Mutating a nanobody against a cupin

Our target is a cupin, or possibly one domain of it, with this sequence: MEITIKQLDEKEFHKLGIKNWPIWEKEISKFSWNYENEEQCYFIEGDATVLAKGNIYKIKKGDFVIFPKGLSTRWVILEPVKKHYKM

Our starting nanobody has this sequence: EVKLVESGGGLVQPGGSLRLSCAASGGVPSDDDGGWYRQTPGKQRDLVADIDGDGDTAYGDSVKGRFTISRDNTKNTVYLQMNSLKPEDTAVYYCARTRIAPSGWEPPGPDYWGQGTQVTVSS

Predicted structure:
């Protein structure tokens, strides 16, 4: 059960319909988040650091990220973040 | 006033070891997060190791297996043991302590940062 981080090409981006997904924004903050369901995210702005299962993940603008169901995370946001998400 | 005092940086050859210490004064709660960040010129601070109030640790890929974060709550001190050091580990290392918001519905408490300690890995 691991976080997936990848880059999407233009065809993949349009196939997923990401522009129609709701948007989440978060200011500079540190918080915990538990994923009851899988969440797919596309990061539009900012950088985020996510801690899960003993690992530190660096997420940046343009990353497509999958958070698996049941994952407990801690977030460190050092500049404001905006992302599309789908649960 | 919370103050964080970092020590243990310096110049070391590749393959060497250093132990960084971050002593807190002014009443930092033992259930806070302690983290070690590093920064090279022109870049943002990078979290390389974290330890929470329960003692659970997390590491960045580039340091996992080489760095060990630990804490001694009786001394309000967070440590970073750095082994098998490489030239790419050269950076200013900053200690940070903060309270994490329980649910993310409120802003976290203030972050406290040390002054930074230079680690240089060079032959």
């Amino acid at each position: 059960m691991e976080i997936t981080i990848k880059q999407l090409d233009e065809k993949e981006f349009h196939k997923l319909g990401i522009k129609n997904w709701p948007i989440w924004e978060k200011e500079i903050s540190k918080f915990s988040w538990n994923y009851e369901n899988e969440e797919q995210c596309y990061f539009i702005e900012g950088d985020a650091t996510v801690l899960a299962k003993g690992n530190i993940y660096k997420i940046k603008k343009g990353d497509f990220v999958i958070f698996p169901k049941g994952l407990s995370t801690r977030w460190v946001i050092l500049e404001p973040v905006k992302k599309h998400y789908k649960m | 006033e919370v103050k964080l005092v970092e020590s243990g940086g310096g110049l070391v050859q590749p393959g060497g070891s250093l132990r960084l210490s971050c002593a807190a004064s002014g009443g930092v709660p033992s259930d806070d997060d302690g983290g070690w960040y590093r920064q090279t010129p022109g870049k943002q601070r990078d979290l390389v190791a974290d330890i929470d109030g329960d003692g659970d640790t997390a590491y960045g890929d580039s340091v996992k297996g080489r760095f060990t974060i630990s804490r001694d709550n009786t001394k309000n001190t967070v440590y970073l043991q750095m082994n098998s050091l490489k030239p790419e580990d050269t950076a200013v290392y900053y200690c940070a302590r903060t309270r994490i918001a329980p649910s993310g519905w409120e802003p976290p408490g203030p972050d406290y940062w040390g002054q930074g300690t230079q680690v240089t890995v060079s032959s």

Nothing here comes from measurement: every structure and every effect on binding is a prediction.

We begin with two mutations in the binder, numbering each chain sequentially: P to S at position 29, in CDR1, and P to Y at position 102, in CDR3. This variant should bind less tightly than the starting design. Position 29 has no lasting contact either way, and the tyrosine gives up the proline's light touch on target S32. Binder Q44 also loses its hydrogen bond to target E79, and binder D52 its packing on target R74. We cannot separate the two mutations, and the starting design remains the current lead.

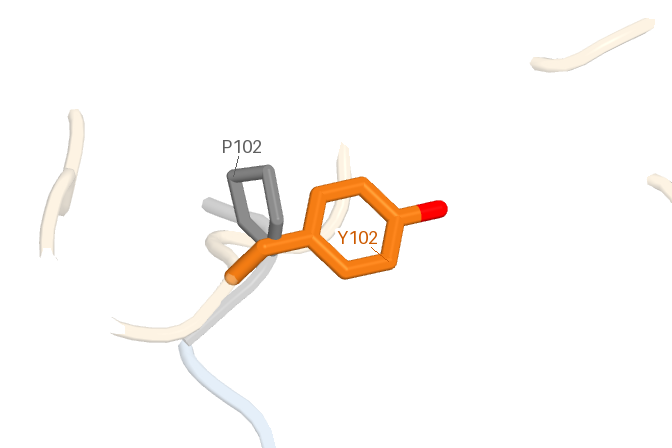
P to Y at position 102, with no target residue near enough to draw; close-ups show old side chains in gray, new ones in orange and target residues in blue. Here and below, any dashes link polar atoms that lie close in one sampled model; only those that persist from model to model count as bonds in the text.

Round two changes CDR2, with D to E at position 52 and A to G at position 58. Where these mutations are made, predicted affinity is roughly preserved. The longer glutamate forms a salt bridge with target R74, while glycine loses the alanine's packing against target L51, G54 and I56. A gain may be cancelling a loss, and we keep neither.

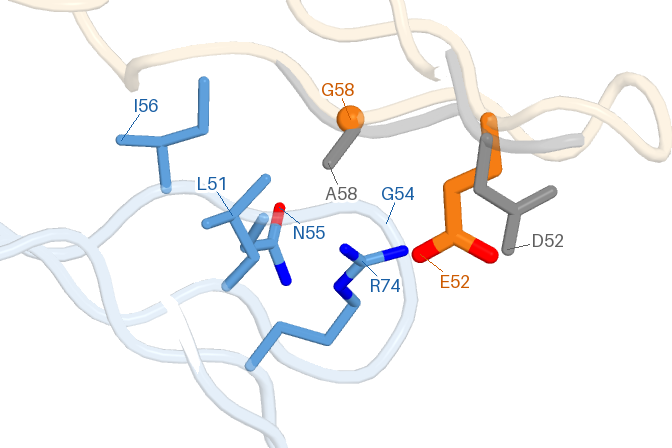
A to G at position 58 and D to E at position 52, with target L51, G54, I56 and R74.

Next come A to L at position 58 and P to S at position 108, in CDR3. In this variant, interaction with the target is predicted to be strongly disfavoured. The alanine rests against target L51, G54 and I56, and the proline against target S29, but the variant cannot be placed reliably. Leucine may be too bulky here, though losing the proline could matter too.

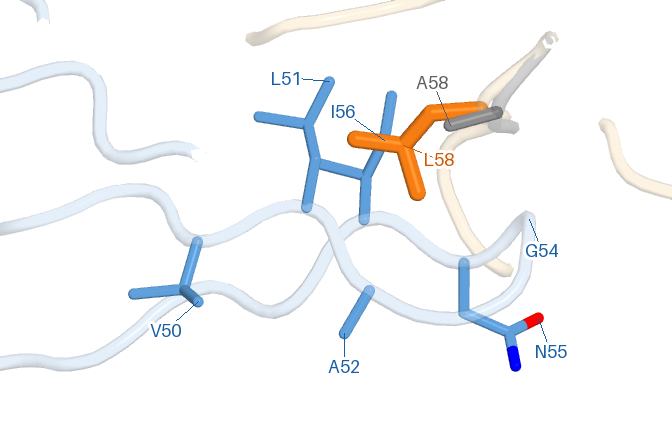
A to L at position 58, laid onto the earlier design's pose, near target L51, G54 and I56.

Round four tries P to H at position 102 alone. In this model, the mutation appears to leave the nanobody worse at binding. Both residues only graze target S32, so the local contacts do not explain it. Elsewhere, binder L47 loses a backbone hydrogen bond to target K58, and binder D52 loosens from target R74, perhaps because the whole binder shifts.

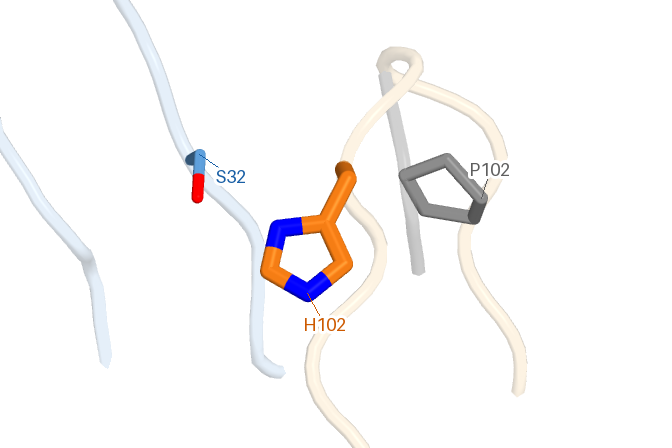
P to H at position 102, beside target S32.

In round five, I to W at position 100, in CDR3, leaves us with a stronger predicted binder. Isoleucine lies against target K30, F31 and R74. Tryptophan keeps those contacts and extends to W75 and V76. Its broad ring probably covers more of this patch, where even lysine and arginine offer nonpolar stems. Although binder D52 and A58 lose some packing, this variant becomes the current lead.

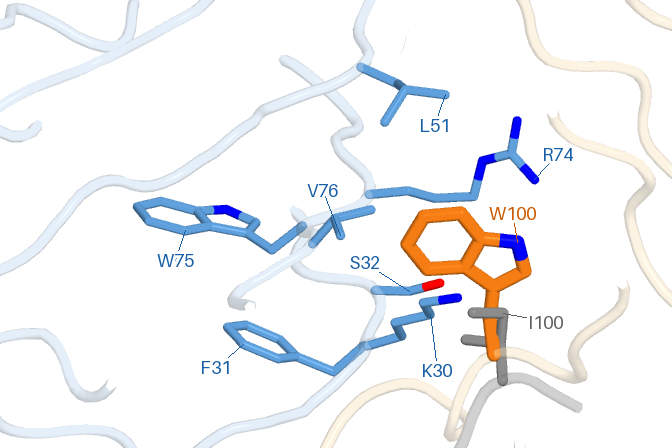
I to W at position 100, among target K30, F31, R74, W75 and V76.

Now take D to W at position 33, in CDR1, with D to Y at position 52. Engineered into the current lead, these mutations are expected to loosen binding greatly. Binder D33 forms a salt bridge with target R74, and binder D52 sits at the edge of that arginine. The variant has no dependable pose, but replacing both acids with large aromatics plausibly costs charge pairing and adds crowding.

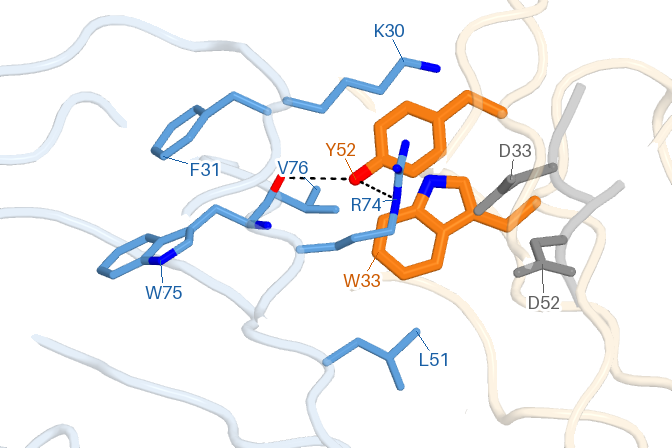
D to W at position 33 and D to Y at position 52, with target K30, F31, L51 and R74.

Round seven makes W to Q at position 100. This variant should bind less tightly than the current lead. Glutamine holds none of the ring's contacts with target K30, F31, R74, W75 or V76, and target K30 swaps its salt bridge from binder D111 to binder D33. A smaller, polar side chain seems poorly suited to this patch, so the tryptophan stays.

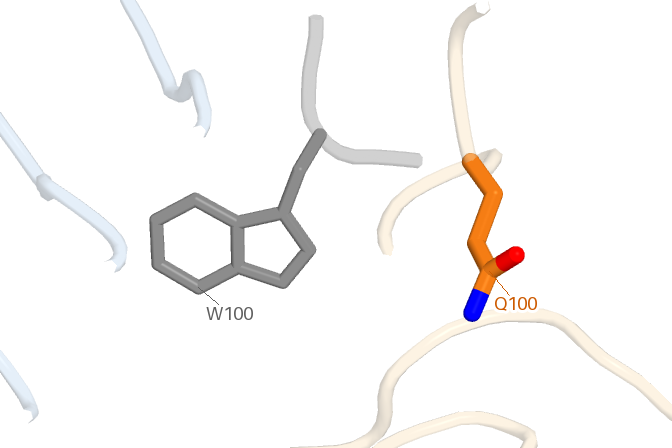
W to Q at position 100, with the old binder laid onto the new pose and no target residue near enough to draw.

Staying in CDR3, we try T to Y at position 98 and A to W at position 101. Where both are made, computed affinity slips. Tyrosine leans on target K30 much as threonine does, but W101 loses the alanine's backbone hydrogen bond with target S32. Binder W100 also lets go of target W75 and V76, while binder P108 picks up target I28. The added bulk may displace the loop, though we cannot assign that to either mutation.

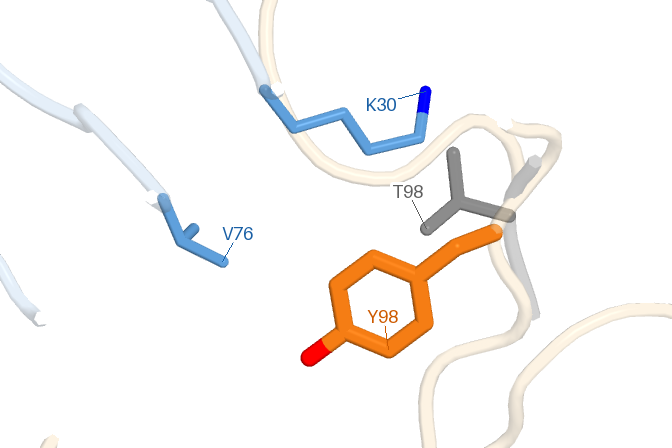
T to Y at position 98, with target K30 and V76.

Round nine is D to K at position 33. With this mutation, interaction is predicted to be heavily disfavoured, and no reliable bound arrangement emerges. An aspartate paired with target R74 gives way to a positive charge, so attraction probably turns into repulsion. Since nothing else is mutated, we can tie the loss to this position.

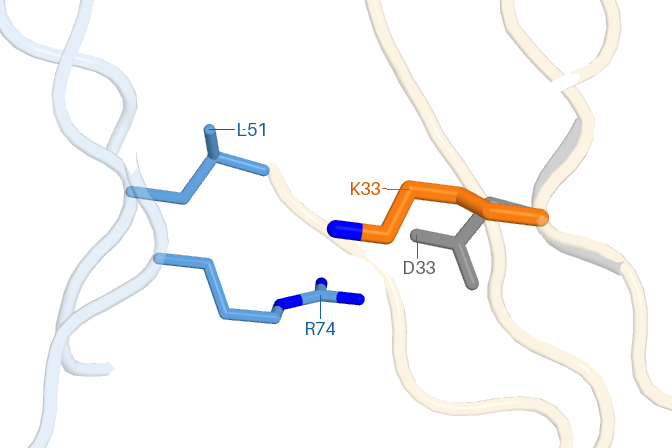
D to K at position 33, laid onto the earlier design's pose, with target L51 and R74.

Round ten makes G to P at position 104, in CDR3. In this model, it appears to leave the nanobody far better at binding. In the current lead, glycine merely brushes target S32. Proline sits against target F31 and W33 and makes a backbone hydrogen bond to target K26. Its ring suits aromatic neighbours, and its rigidity may steady the loop. Binder W105 now meets target W33 too, binder Y37 hydrogen-bonds to target K30, and binder Q44 reaches target L78, although binder W100 leaves target W75. We carry P104 forward with W100.

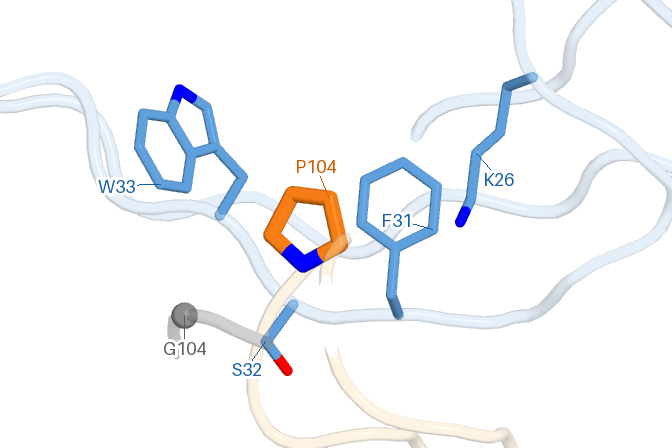
G to P at position 104, with the old binder laid onto the new pose, beside target K26, F31, S32 and W33.

Back in CDR2, D to S at position 52 leaves an about equally good binder, by prediction. Either side chain only skims target R74, which suggests this charge contributes little. Binder Q44 loses its contact with target L78 at no evident cost, and the current lead stands.

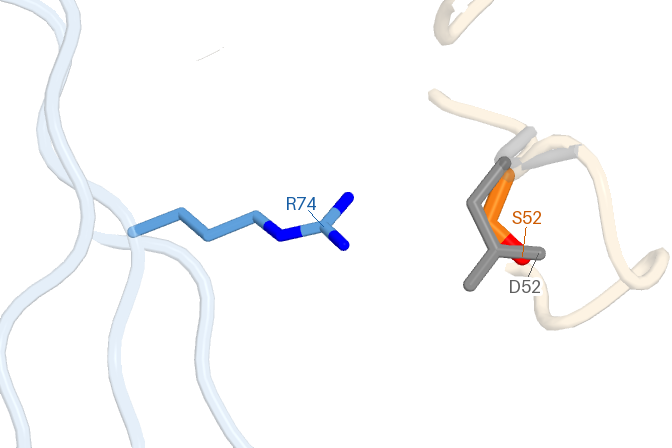
D to S at position 52, beside target R74.

Round twelve combines D to I at position 33 with Y to R at position 59, in CDR2. Built into the current lead, the pair loosens predicted binding. Isoleucine still touches target R74 but cannot form the salt bridge. Arginine keeps the backbone hydrogen bond with target G54 and loses the one with I56. Either loss could matter, and new hydrogen bonds from binder W100 to the backbone of target F31 and W75 apparently do not compensate.

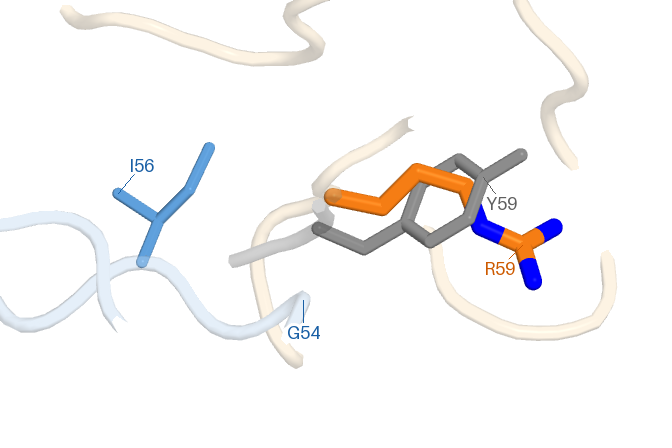
Y to R at position 59, with target G54 and I56.

Next is P to A at position 102. This variant should bind about as well as the current lead, which we retain. Both residues make only glancing contact with target S32, and binder W100 regains target W75. Set beside the histidine and tyrosine variants, this suggests that the position tolerates a small residue more readily than a large one.

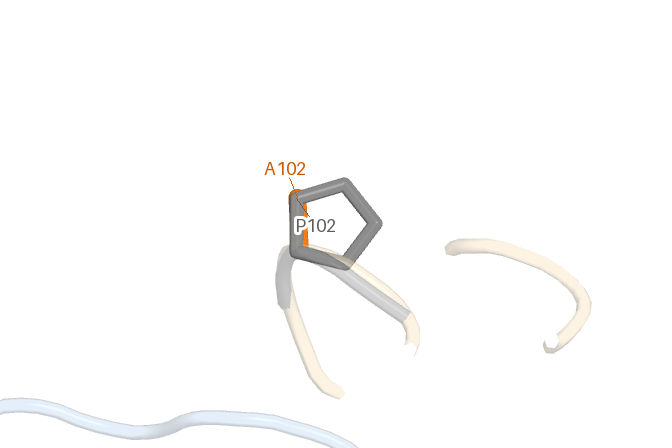
P to A at position 102, with no target residue near enough to draw.

Round fourteen brings W to M at position 100 and A to V at position 101. Where these are made, modelled affinity holds about level. Methionine keeps target K30, F31 and R74 but misses V76, which binder Y37 now contacts. Valine preserves the alanine's backbone hydrogen bonds with target K30 and S32 and its packing on F31. A flexible nonpolar chain thus seems workable at position 100, at least beside valine, but the current lead is unchanged.

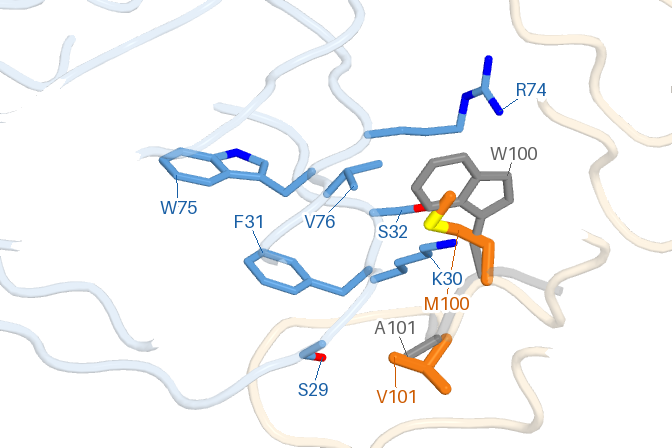
W to M at position 100 and A to V at position 101, with target K30, F31, S32, R74 and V76.

Now consider A to V at position 58. In this variant, interaction is expected to be disfavoured. Alanine contacts target G54 and I56, and valine adds target L51, as does binder W100. So more contact need not help. The branched side chain may be crowding the place where neighbouring binder Y59 pairs with the target's backbone.

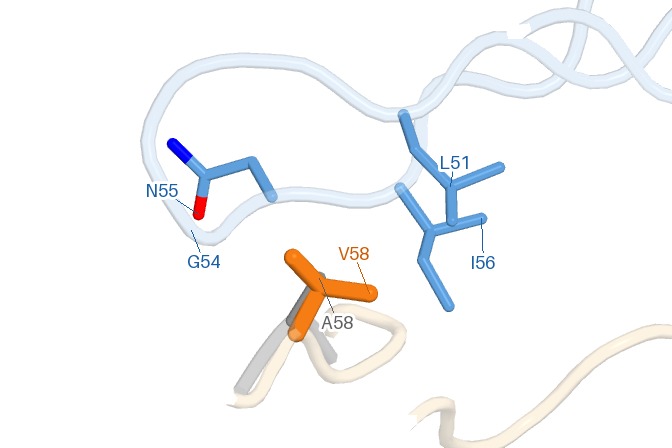
A to V at position 58, with target L51, G54, N55 and I56.

Round sixteen tries A to T at position 58. In this model, threonine appears to leave the nanobody worse at binding. It adds target L51 and N55 to the alanine's contacts, binder W100 gains target L51 and W75, and binder Q44 loses target L78. Threonine is shaped like valine but more polar, so their shared outcome points toward size or branching. Alanine stays.

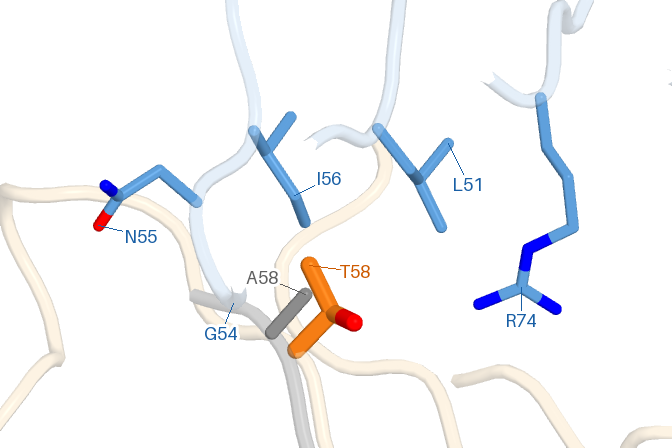
A to T at position 58, with target L51, G54, N55, I56 and R74.

In round seventeen, P to S at position 29 and W to F at position 100 leave a stronger predicted binder. Position 29 again makes no lasting contact, and phenylalanine meets the same target residues as tryptophan: K30, F31, R74 and V76. Binder Y37 gains target V76, while binder Q44 loses target L78. The smaller ring may fit more comfortably, but the contacts explain little, and neither mutation can take the credit alone. Both enter the current lead.

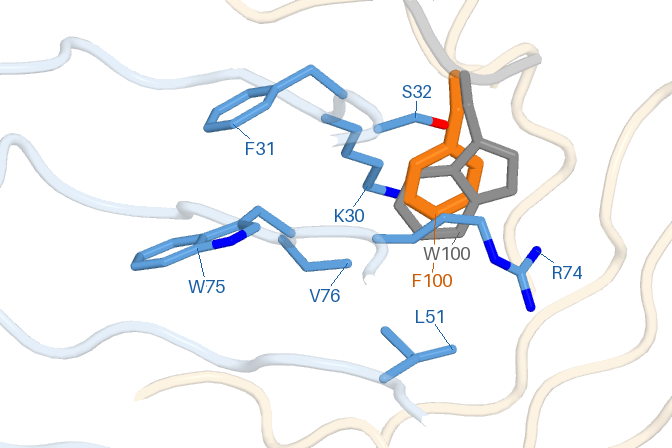
W to F at position 100, among target K30, F31, R74 and V76.

That variant is the best overall. It carries S29, F100 and P104, and is predicted to bind far better than the starting design, with a confidently modelled interface. Its sequence is: EVKLVESGGGLVQPGGSLRLSCAASGGVSSDDDGGWYRQTPGKQRDLVADIDGDGDTAYGDSVKGRFTISRDNTKNTVYLQMNSLKPEDTAVYYCARTRFAPSPWEPPGPDYWGQGTQVTVSS

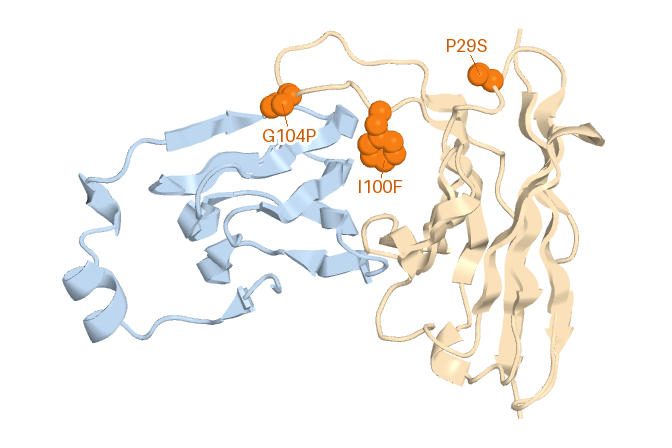
The final complex, with the target pale blue, the binder pale orange and side chains that differ from the start as orange spheres.

So what does this target want? In CDR3, the predictions favour a sizeable nonpolar residue at position 100, against target K30, F31, R74 and V76, with an aromatic ring in the best design. They strongly favour proline at position 104, against target F31 and W33. They also favour aspartate at position 33, paired with target R74, and a small residue such as alanine at position 58.

Around these, the best model has backbone hydrogen bonds from binder Y59 and A101, salt bridges from binder D46 and D111 to target K58 and K30 respectively, and framework packing through binder Y37 and L47, though none is tested in isolation. The predictions argue against a positive charge at position 33, branched or bulky residues at 58, glutamine at 100, large aromatics at 98 and 101 together, and probably large side chains at 102.